# Reading the interface of a minibinder against an Hpt domain

The binder covers a mostly helical surface of an Hpt domain-containing protein from Desulfomicrobium, where nonpolar and aromatic side chains lie among charged and polar ones. Every structure and binding outcome here is computed, and none is measured.

Target sequence: MNKIEHENFLIWDKETMLERFLGDEHLAKEILTYFLEDLPLRIEGLKKSLNAKDMASAALHAHSVRGAAANMGADILQHLAKEMEVACNNNDVDNLNRNIKSLEEAAQDFLKEISMHEN

Starting binder, 69 residues: SEAEREAKKKELEKILAQIIEELNNATNLTEPTKRIIRALIKKIKKALKEGKVEAAAALIKLEADFQNN

A model of the two together, with the target as the first chain:
């Protein structure tokens, strides 16, 4: 069940991100820049763990994406990373391929959203 | 109390020293993740120097979320 519908979701909740960084816009922007560089690497680590059937490592990578996304206000990405983490912990192989595709799409959507607010 | 605040500051300084040591010894962190952690360490140090123990504690929690690999 998904209680959150895409029509009302912010790909990027900038206000939540700024609150997490105590209103420090310079710090938030600096860390956001590094997060955008890091996000593909974190997802690649998750995919490599899944290909190796190392579900413990995959769950750790998914947990890492979830935590970082939460701090950056990437709510859709955070939600999908949480679903991936649960699927890894439960060895839910049937959902893993769908979840990883959705996660990659959410990461691309986040990158696009940030580039549109770039000023 | 002022005594509780000073004790908390000292506790957070120990945690920060541990974070710095773990960063220096890390073998599994990407370079962008290391840059995130360094930026947070700088702000944590400033908050502690200014006596803002609540801000320092919040920033330490943020750091933990990025280092969870």
């Amino acid at each position: 069940m998904n209680k959150i519908e895409h029509e009302n979701f912010l790909i990027w909740d900038k206000e939540t991100m700024l609150e997490r960084f105590l209103g420090d816009e310079h710090l938030a922007k600096e860390i956001l820049t590094y997060f955008l560089e890091d996000l593909p690497l974190r997802i690649e680590g998750l995919k490599k763990s899944l290909n190796a059937k190392d579900m413990a490592s995959a769950a750790l990578h998914a947990h890492s994406v979830r935590g970082a996304a939460a701090n950056m206000g990437a709510d859709i990405l955070q939600h999908l990373a949480k679903e991936m983490e649960v699927a890894c912990n439960n060895n839910d192989v049937d959902n893993l391929n769908r979840n990883i595709k959705s996660l990659e799409e959410a990461a691309q959507d986040f990158l696009k959203e940030i580039s549109m607010h770039e000023n | 109390s002022e005594a509780e605040r000073e004790a908390k500051k000292k506790e957070l300084e120990k945690i920060l020293a541990q974070i710095i040591e773990e960063l220096n010894n890390a073998t599994n962190l990407t370079e962008p993740t290391k840059r995130i952690i360094r930026a947070l360490i700088k702000k944590i140090k400033k908050a502690l120097k200014e006596g803002k123990v609540e801000a320092a504690a919040a920033l330490i929690k943020l750091e933990a979320d990025f280092q969870n690999n």

Substitutions are always in the binder. Each mutant is made from, and compared with, the parent sequence, meaning the best design so far.

## Mutant 1

Problem: Binder R35 lies against target Y34 and forms a salt bridge with target E37, A55 grazes target L22, and D65 hydrogen-bonds to target N71. What do R35A, A55V and D65E do?

Solution: Predicted binding is much weaker, with no reliable placement of the binder. Alanine cannot reach as arginine does, which may contribute.

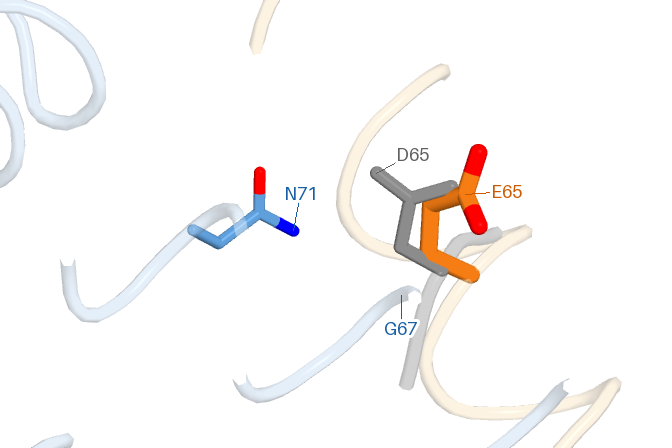
D65E on the parent's pose near target G67 and N71; close-ups show old side chains gray, new ones orange and target residues blue. In every panel, a dashed line is a polar contact in that particular model; the description keeps to bonds found in a majority of the models.

## Mutant 2

Problem: In helix 2, binder P32 nestles among target Y34, E37, D38 and L41, beside the R35 salt bridge. How do P32H and R35M fare?

Solution: The modelled interface deteriorates sharply, leaving the pose uncertain. Histidine may be too bulky for proline's niche, and methionine has no charge to offer target E37.

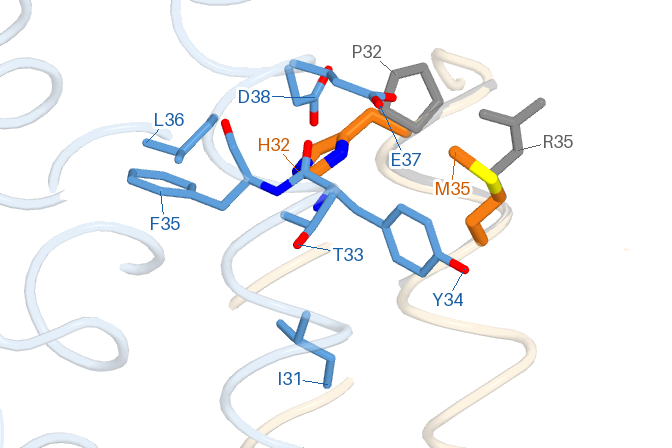
P32H and R35M on the parent's pose, near target Y34, E37 and D38.

## Mutant 3

Problem: Binder I36 rests on target I31 and Y34, the ring that binder R35 also touches. What follows from R35I and I36N?

Solution: Computed binding goes far down. The binder sits differently, with I35 making no consistent contact and N36 hydrogen-bonding to target S64. Asparagine probably suits the original nonpolar patch poorly.

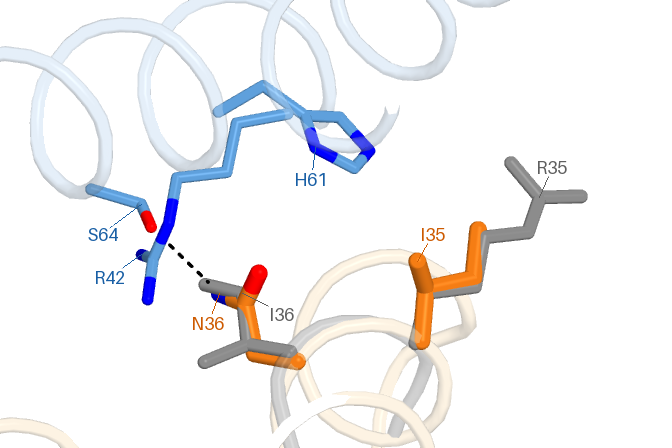
I36N and R35I near target R42, H61 and S64, with the parent overlaid on the mutant's pose.

## Mutant 4

Problem: Binder I36 meets target I31 and Y34, A58 brushes target L22, and L62 lies on target R20, F21 and N71. What about I36T, A58D and L62I?

Solution: This set is expected to hurt. The pose shifts: T36 keeps only target I31, D58 meets target L22, and I62 contacts target F21, L22 and L27. Binder T30 trades its hydrogen bond to target D38 for one to S64. The smaller, more polar threonine may hold helix 2 less well.

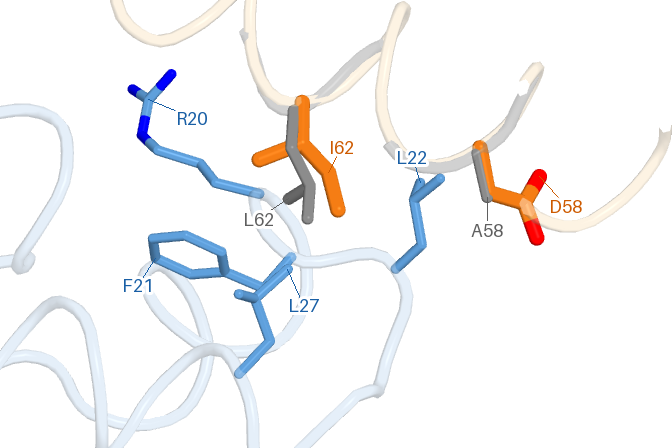
L62I and A58D near target R20, F21, L22 and L27, with the parent overlaid on the mutant's pose.

## Mutant 5

Problem: In helix 3, binder A58 skims target L22 and D65 hydrogen-bonds to target N71; N68, just beyond, scarcely reaches target L60 and S64. What do A58K, D65L and N68G do?

Solution: The modelled interface improves, and this mutant becomes the parent sequence. K58 lies against target L22 and L65 against target G67 and N71. The backbones of binder G68 and L62 gain hydrogen bonds to target H63 and N71, respectively, though binder P32 loses target Y34. Glycine's flexibility may let the tail settle, but the three contributions cannot be separated.

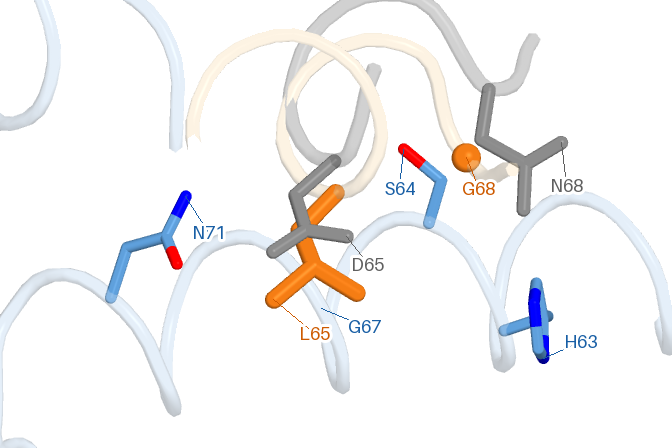
D65L and N68G with target H63, S64, G67 and N71.

## Mutant 6

Problem: Binder N28, in a loop, has no lasting target contact, while A39 in helix 2 only grazes target L27, E30 and I31. How do N28H and A39I fare?

Solution: Predicted binding is stronger, and both are carried forward. I39 reaches target E30, I31 and Y34, and binder P32 regains Y34. Since H28 makes no consistent contact, the likelier cause is isoleucine filling space that alanine leaves empty.

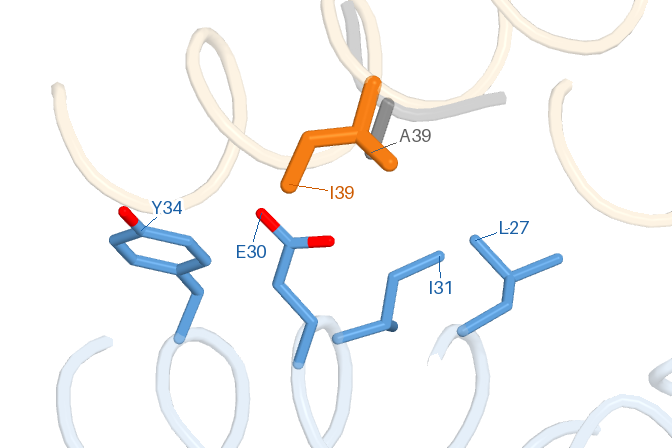
A39I with target L27, E30, I31 and Y34.

## Mutant 7

Problem: Binder T33 hydrogen-bonds to target D38 and R42, while K49 and E63 have no regular target partners. What follows from T33I, K49E and E63V?

Solution: The mutant is more likely to bind, by the model, and becomes the parent sequence. I33 rests against target D38; E49 and V63 still lack partners. Binder H28 gains a backbone hydrogen bond to target R42, which binder T30 now touches and binder F66 no longer bonds to. Binder R35 swaps its salt bridge for a hydrogen bond to target Y34. The resettled loop may outweigh these losses, though no single substitution is isolated.

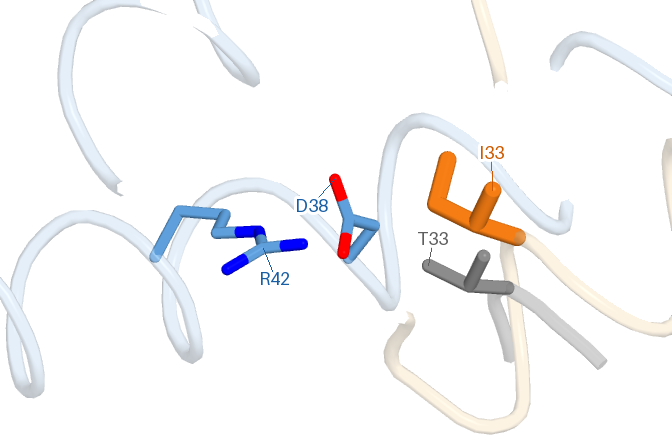
T33I with target D38 and R42.

## Mutant 8

Problem: Binder H28 bonds through its backbone to target R42, I39 covers target E30, I31 and Y34, and L62 meets target R20, F21 and N71. What about H28W, I39Y and L62M?

Solution: These are expected to hurt badly, and no dependable pose emerges. Two larger rings and a longer chain may crowd the interface.

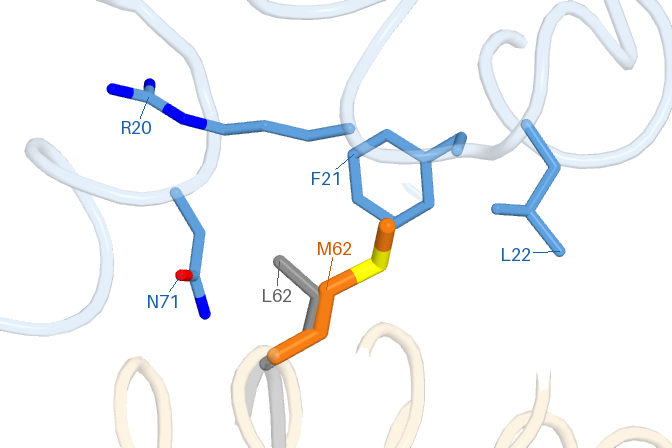
L62M on the parent's pose, near target R20, F21, L22 and N71.

## Mutant 9

Problem: Binder A17 sits in helix 1 without a target partner, R35 hydrogen-bonds to target Y34, and L62 touches target R20, F21 and N71. What do A17P, R35K and L62V do?

Solution: Computed binding holds about level, and the parent sequence stays. K35 still lies along target Y34 without the hydrogen bond, V62 keeps leucine's contacts, and binder A55 gains target L22. Conservative replacements seem to preserve the fit. Proline usually disrupts helices, but P17, which lacks target contacts, shows no evident cost here.

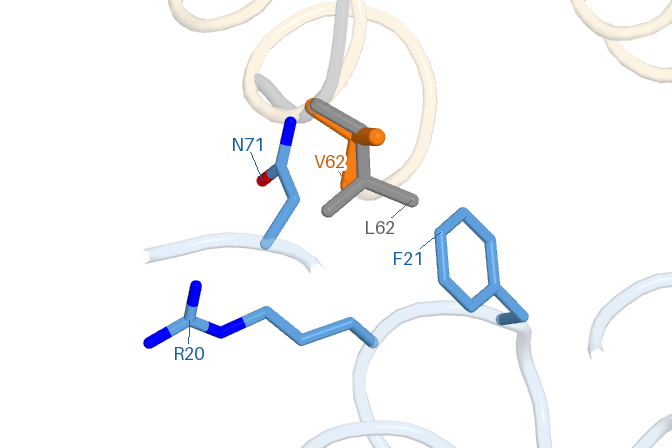
L62V with target R20, F21 and N71.

## Mutant 10

Problem: Binder I33 rests on target D38, L62 spans target R20, F21 and N71, and the G68 backbone bonds to target H63. How do I33N, L62E and G68S fare?

Solution: The modelled interface deteriorates greatly. N33 hardly reaches the target, E62 loses target N71, and S68 makes no stable contact. The binder's loop also releases target R42. A carboxylate against target F21 is plausibly costly, even with target R20 nearby.

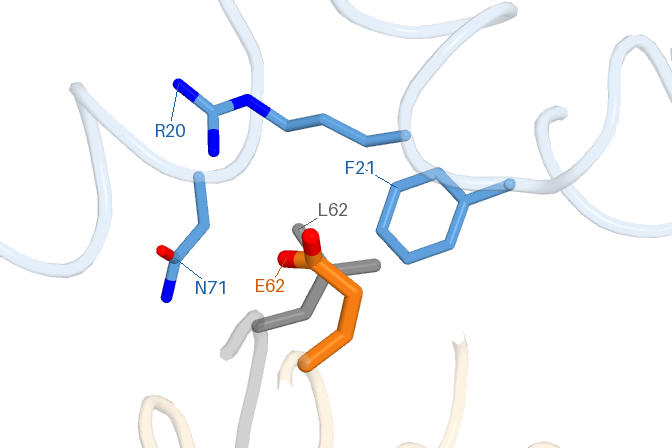
L62E with target R20, F21 and N71.

## Mutant 11

Problem: Binder R35 lies along and hydrogen-bonds to target Y34, and L65 covers target G67 and N71. What follows from R35K and L65G?

Solution: Predicted binding is essentially unchanged, so neither is kept. K35 retains the ring contact, G65 only brushes the target, and binder L40 loses a contact with target F21. The leucine at 65 apparently contributes little, suggesting that mutant 5 gains from something other than its packing.

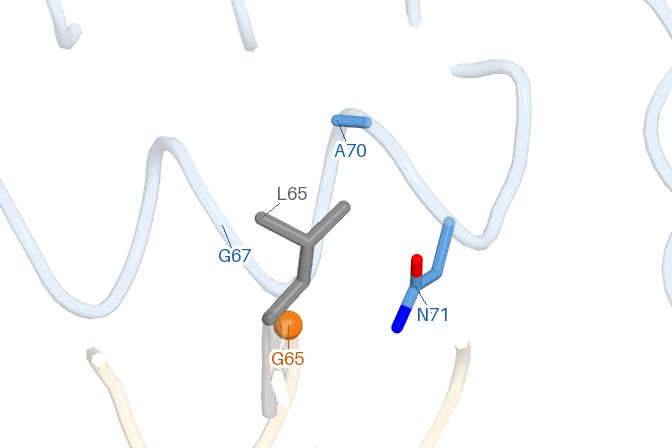
L65G with target G67, A70 and N71.

## Mutant 12

Problem: Binder L29 grazes target R42, I39 meets target E30, I31 and Y34, and F66 sits among target I31, A68, N71 and M72. What about L29S, I39N and F66Y?

Solution: By the model, this mutant is far less likely to bind, and its placement is unresolved. All three add polarity, and burying polar groups near target I31 may be the difficulty.

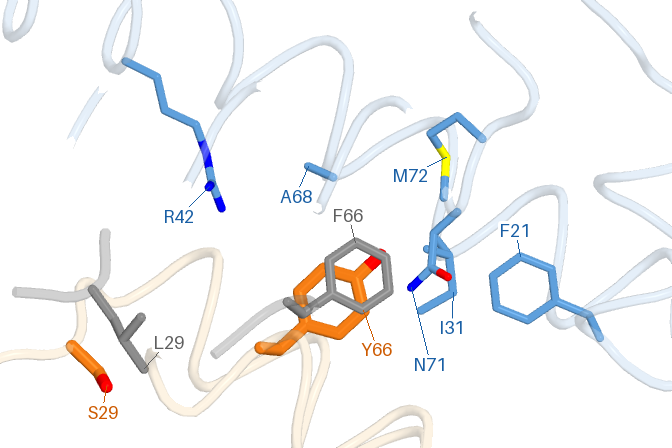
F66Y and L29S near target I31, R42, A68, N71 and M72.

## Mutant 13

Problem: The backbone of binder H28 bonds to target R42, while A55 skims target L22 and K58 lies against it. What do H28R, A55V and K58H do?

Solution: The modelled interface is about as good as before, and the parent sequence remains. R28 keeps the backbone bond and reaches target L60, V55 meets target L22, and H58 hydrogen-bonds to the target R20 backbone. Binder F66 loses target I31, so gains and losses may cancel. A55V now looks an unlikely culprit in mutant 1.

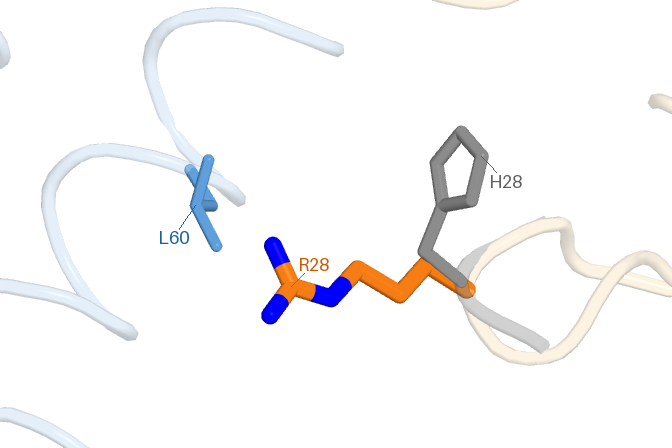
H28R with target L60.

## Mutant 14

Problem: Binder P32 touches target Y34, E37, D38 and L41, L40 touches target F21 and I31, and F66 touches target I31, A68, N71 and M72. How do P32V, L40V and F66V fare?

Solution: Computed binding drops steeply, with no trustworthy pose. Valine is nonpolar but probably too short at 40 and 66, and it lacks proline's backbone constraint at 32.

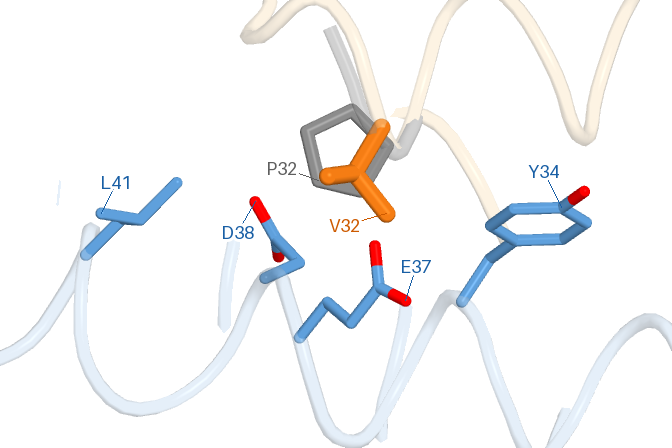
P32V on the parent's pose, near target Y34, E37, D38 and L41.

## Mutant 15

Problem: Binder H28 bonds to target R42, T30 hydrogen-bonds to target D38 while touching L41 and R42, and L65 covers target G67 and N71. What follows from H28Y, T30N and L65F?

Solution: Predicted binding is far weaker. N30 keeps target D38 and L41, but neither it nor Y28 holds target R42. F65 retains only target N71, which loses its bond to the binder L62 backbone. The new rings may unsettle both regions.

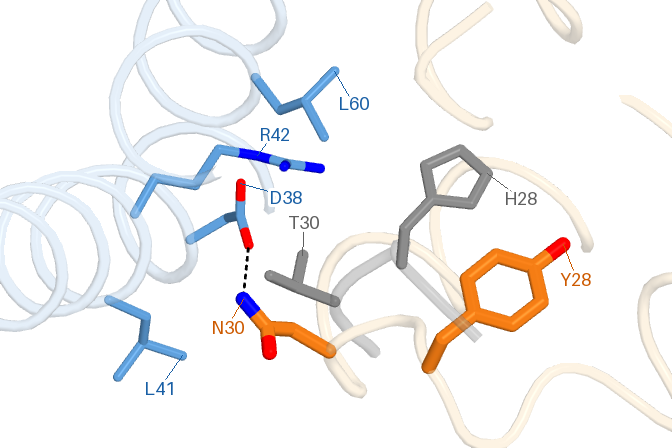
T30N and H28Y with target D38, L41, R42 and L60.

## Mutant 16

Problem: Binder L40 meets target F21 and I31, L59 meets target L22, and L62 meets target R20, F21 and N71. What about L40R, L59F and L62R?

Solution: The combination is expected to hurt severely, and the binder finds no convincing position. Two arginines probably clash with the nonpolar surface around target F21, one also facing the like charge of target R20.

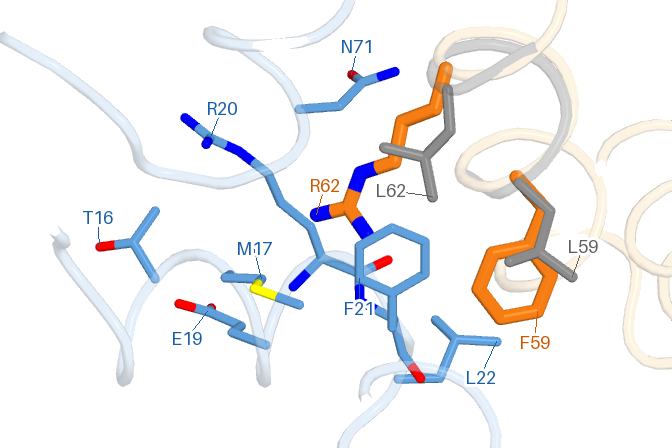
L62R and L59F on the parent's pose, near target R20, F21, L22 and N71.

## Mutant 17

Problem: Binder I36 contacts target I31, Y34 and F35, and one turn along, L40 contacts target F21 and I31. What do I36Y and L40M do?

Solution: The modelled interface deteriorates markedly, and the pose cannot be assigned with confidence. Tyrosine may overfill this spot; with the earlier asparagine and threonine mutants, that suggests both size and polarity matter at 36.

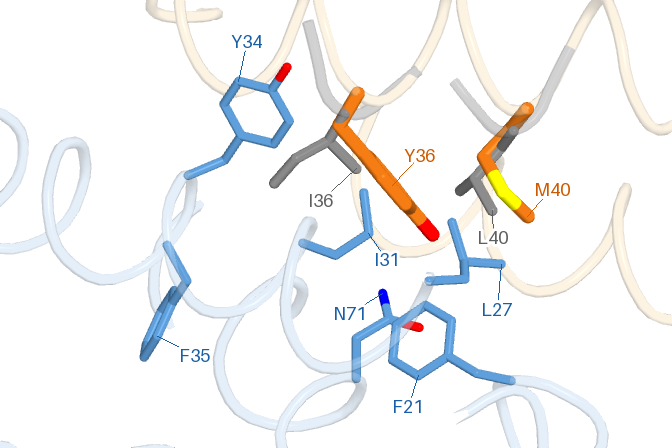
I36Y and L40M near target F21, I31, Y34 and F35.

## Mutant 18

Problem: Binder I33 lies on target D38, F66 sits among target I31, A68, N71 and M72, and G68 bonds to target H63. How do I33Q, F66N and G68L fare?

Solution: Computed binding goes down a long way. Q33 adds hydrogen bonds to target R42 and S64, but N66 barely reaches the target and L68 loses the H63 bond. The added bonds probably cannot repay the loss of the ring and the tail contact.

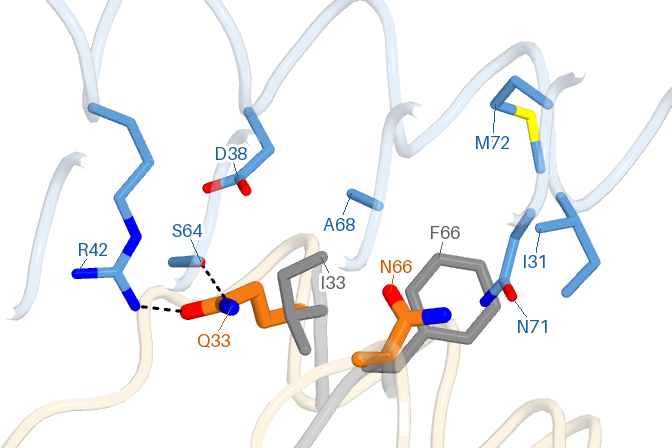
F66N and I33Q with target D38, R42, S64, A68, N71 and M72.

## What this target favors

The best design is mutant 7, carrying N28H, T33I, A39I, K49E, A58K, E63V, D65L and N68G. Its predicted binding is far stronger than the starting design's, and its interface is modelled with confidence.

Final binder: SEAEREAKKKELEKILAQIIEELNNATHLTEPIKRIIRILIKKIKKALEEGKVEAAAKLIKLVALFQGN

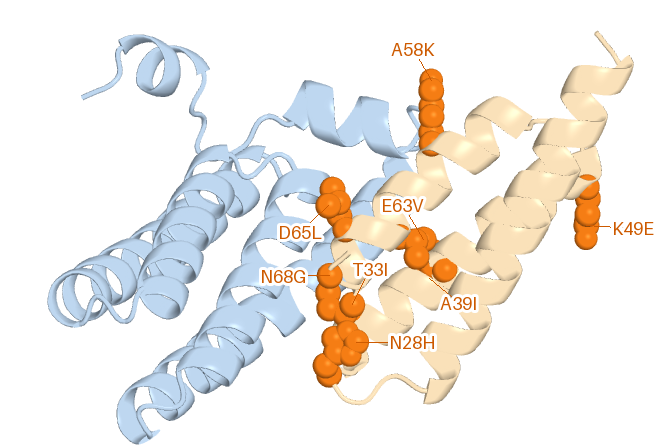
The final complex, with the target pale blue, the binder pale orange and side chains that differ from the start as orange spheres.

Because substitutions come in groups, preferences at single positions are inferences. The predictions favor a closely fitted nonpolar center: binder I36, I39 and L40 over target F21, I31 and Y34, L59 on target L22, leucine or valine at 62 beside target F21, and F66 against target A68 and M72.

Around that center, they favor binder T30, P32 and I33 near target D38, a long basic side chain at 35 along target Y34, and glycine at 68 for the backbone bond to target H63. Binder K43 keeps its salt bridge to target D24, though it is never varied. Binder positions 28, 55, 58 and 65 allow some latitude, but mutants with large aromatic rings at 28 or 65 fare poorly.

The predictions argue against putting polar, charged or oversized side chains in the center, shrinking binder F66, or giving up nonpolar packing for extra hydrogen bonds.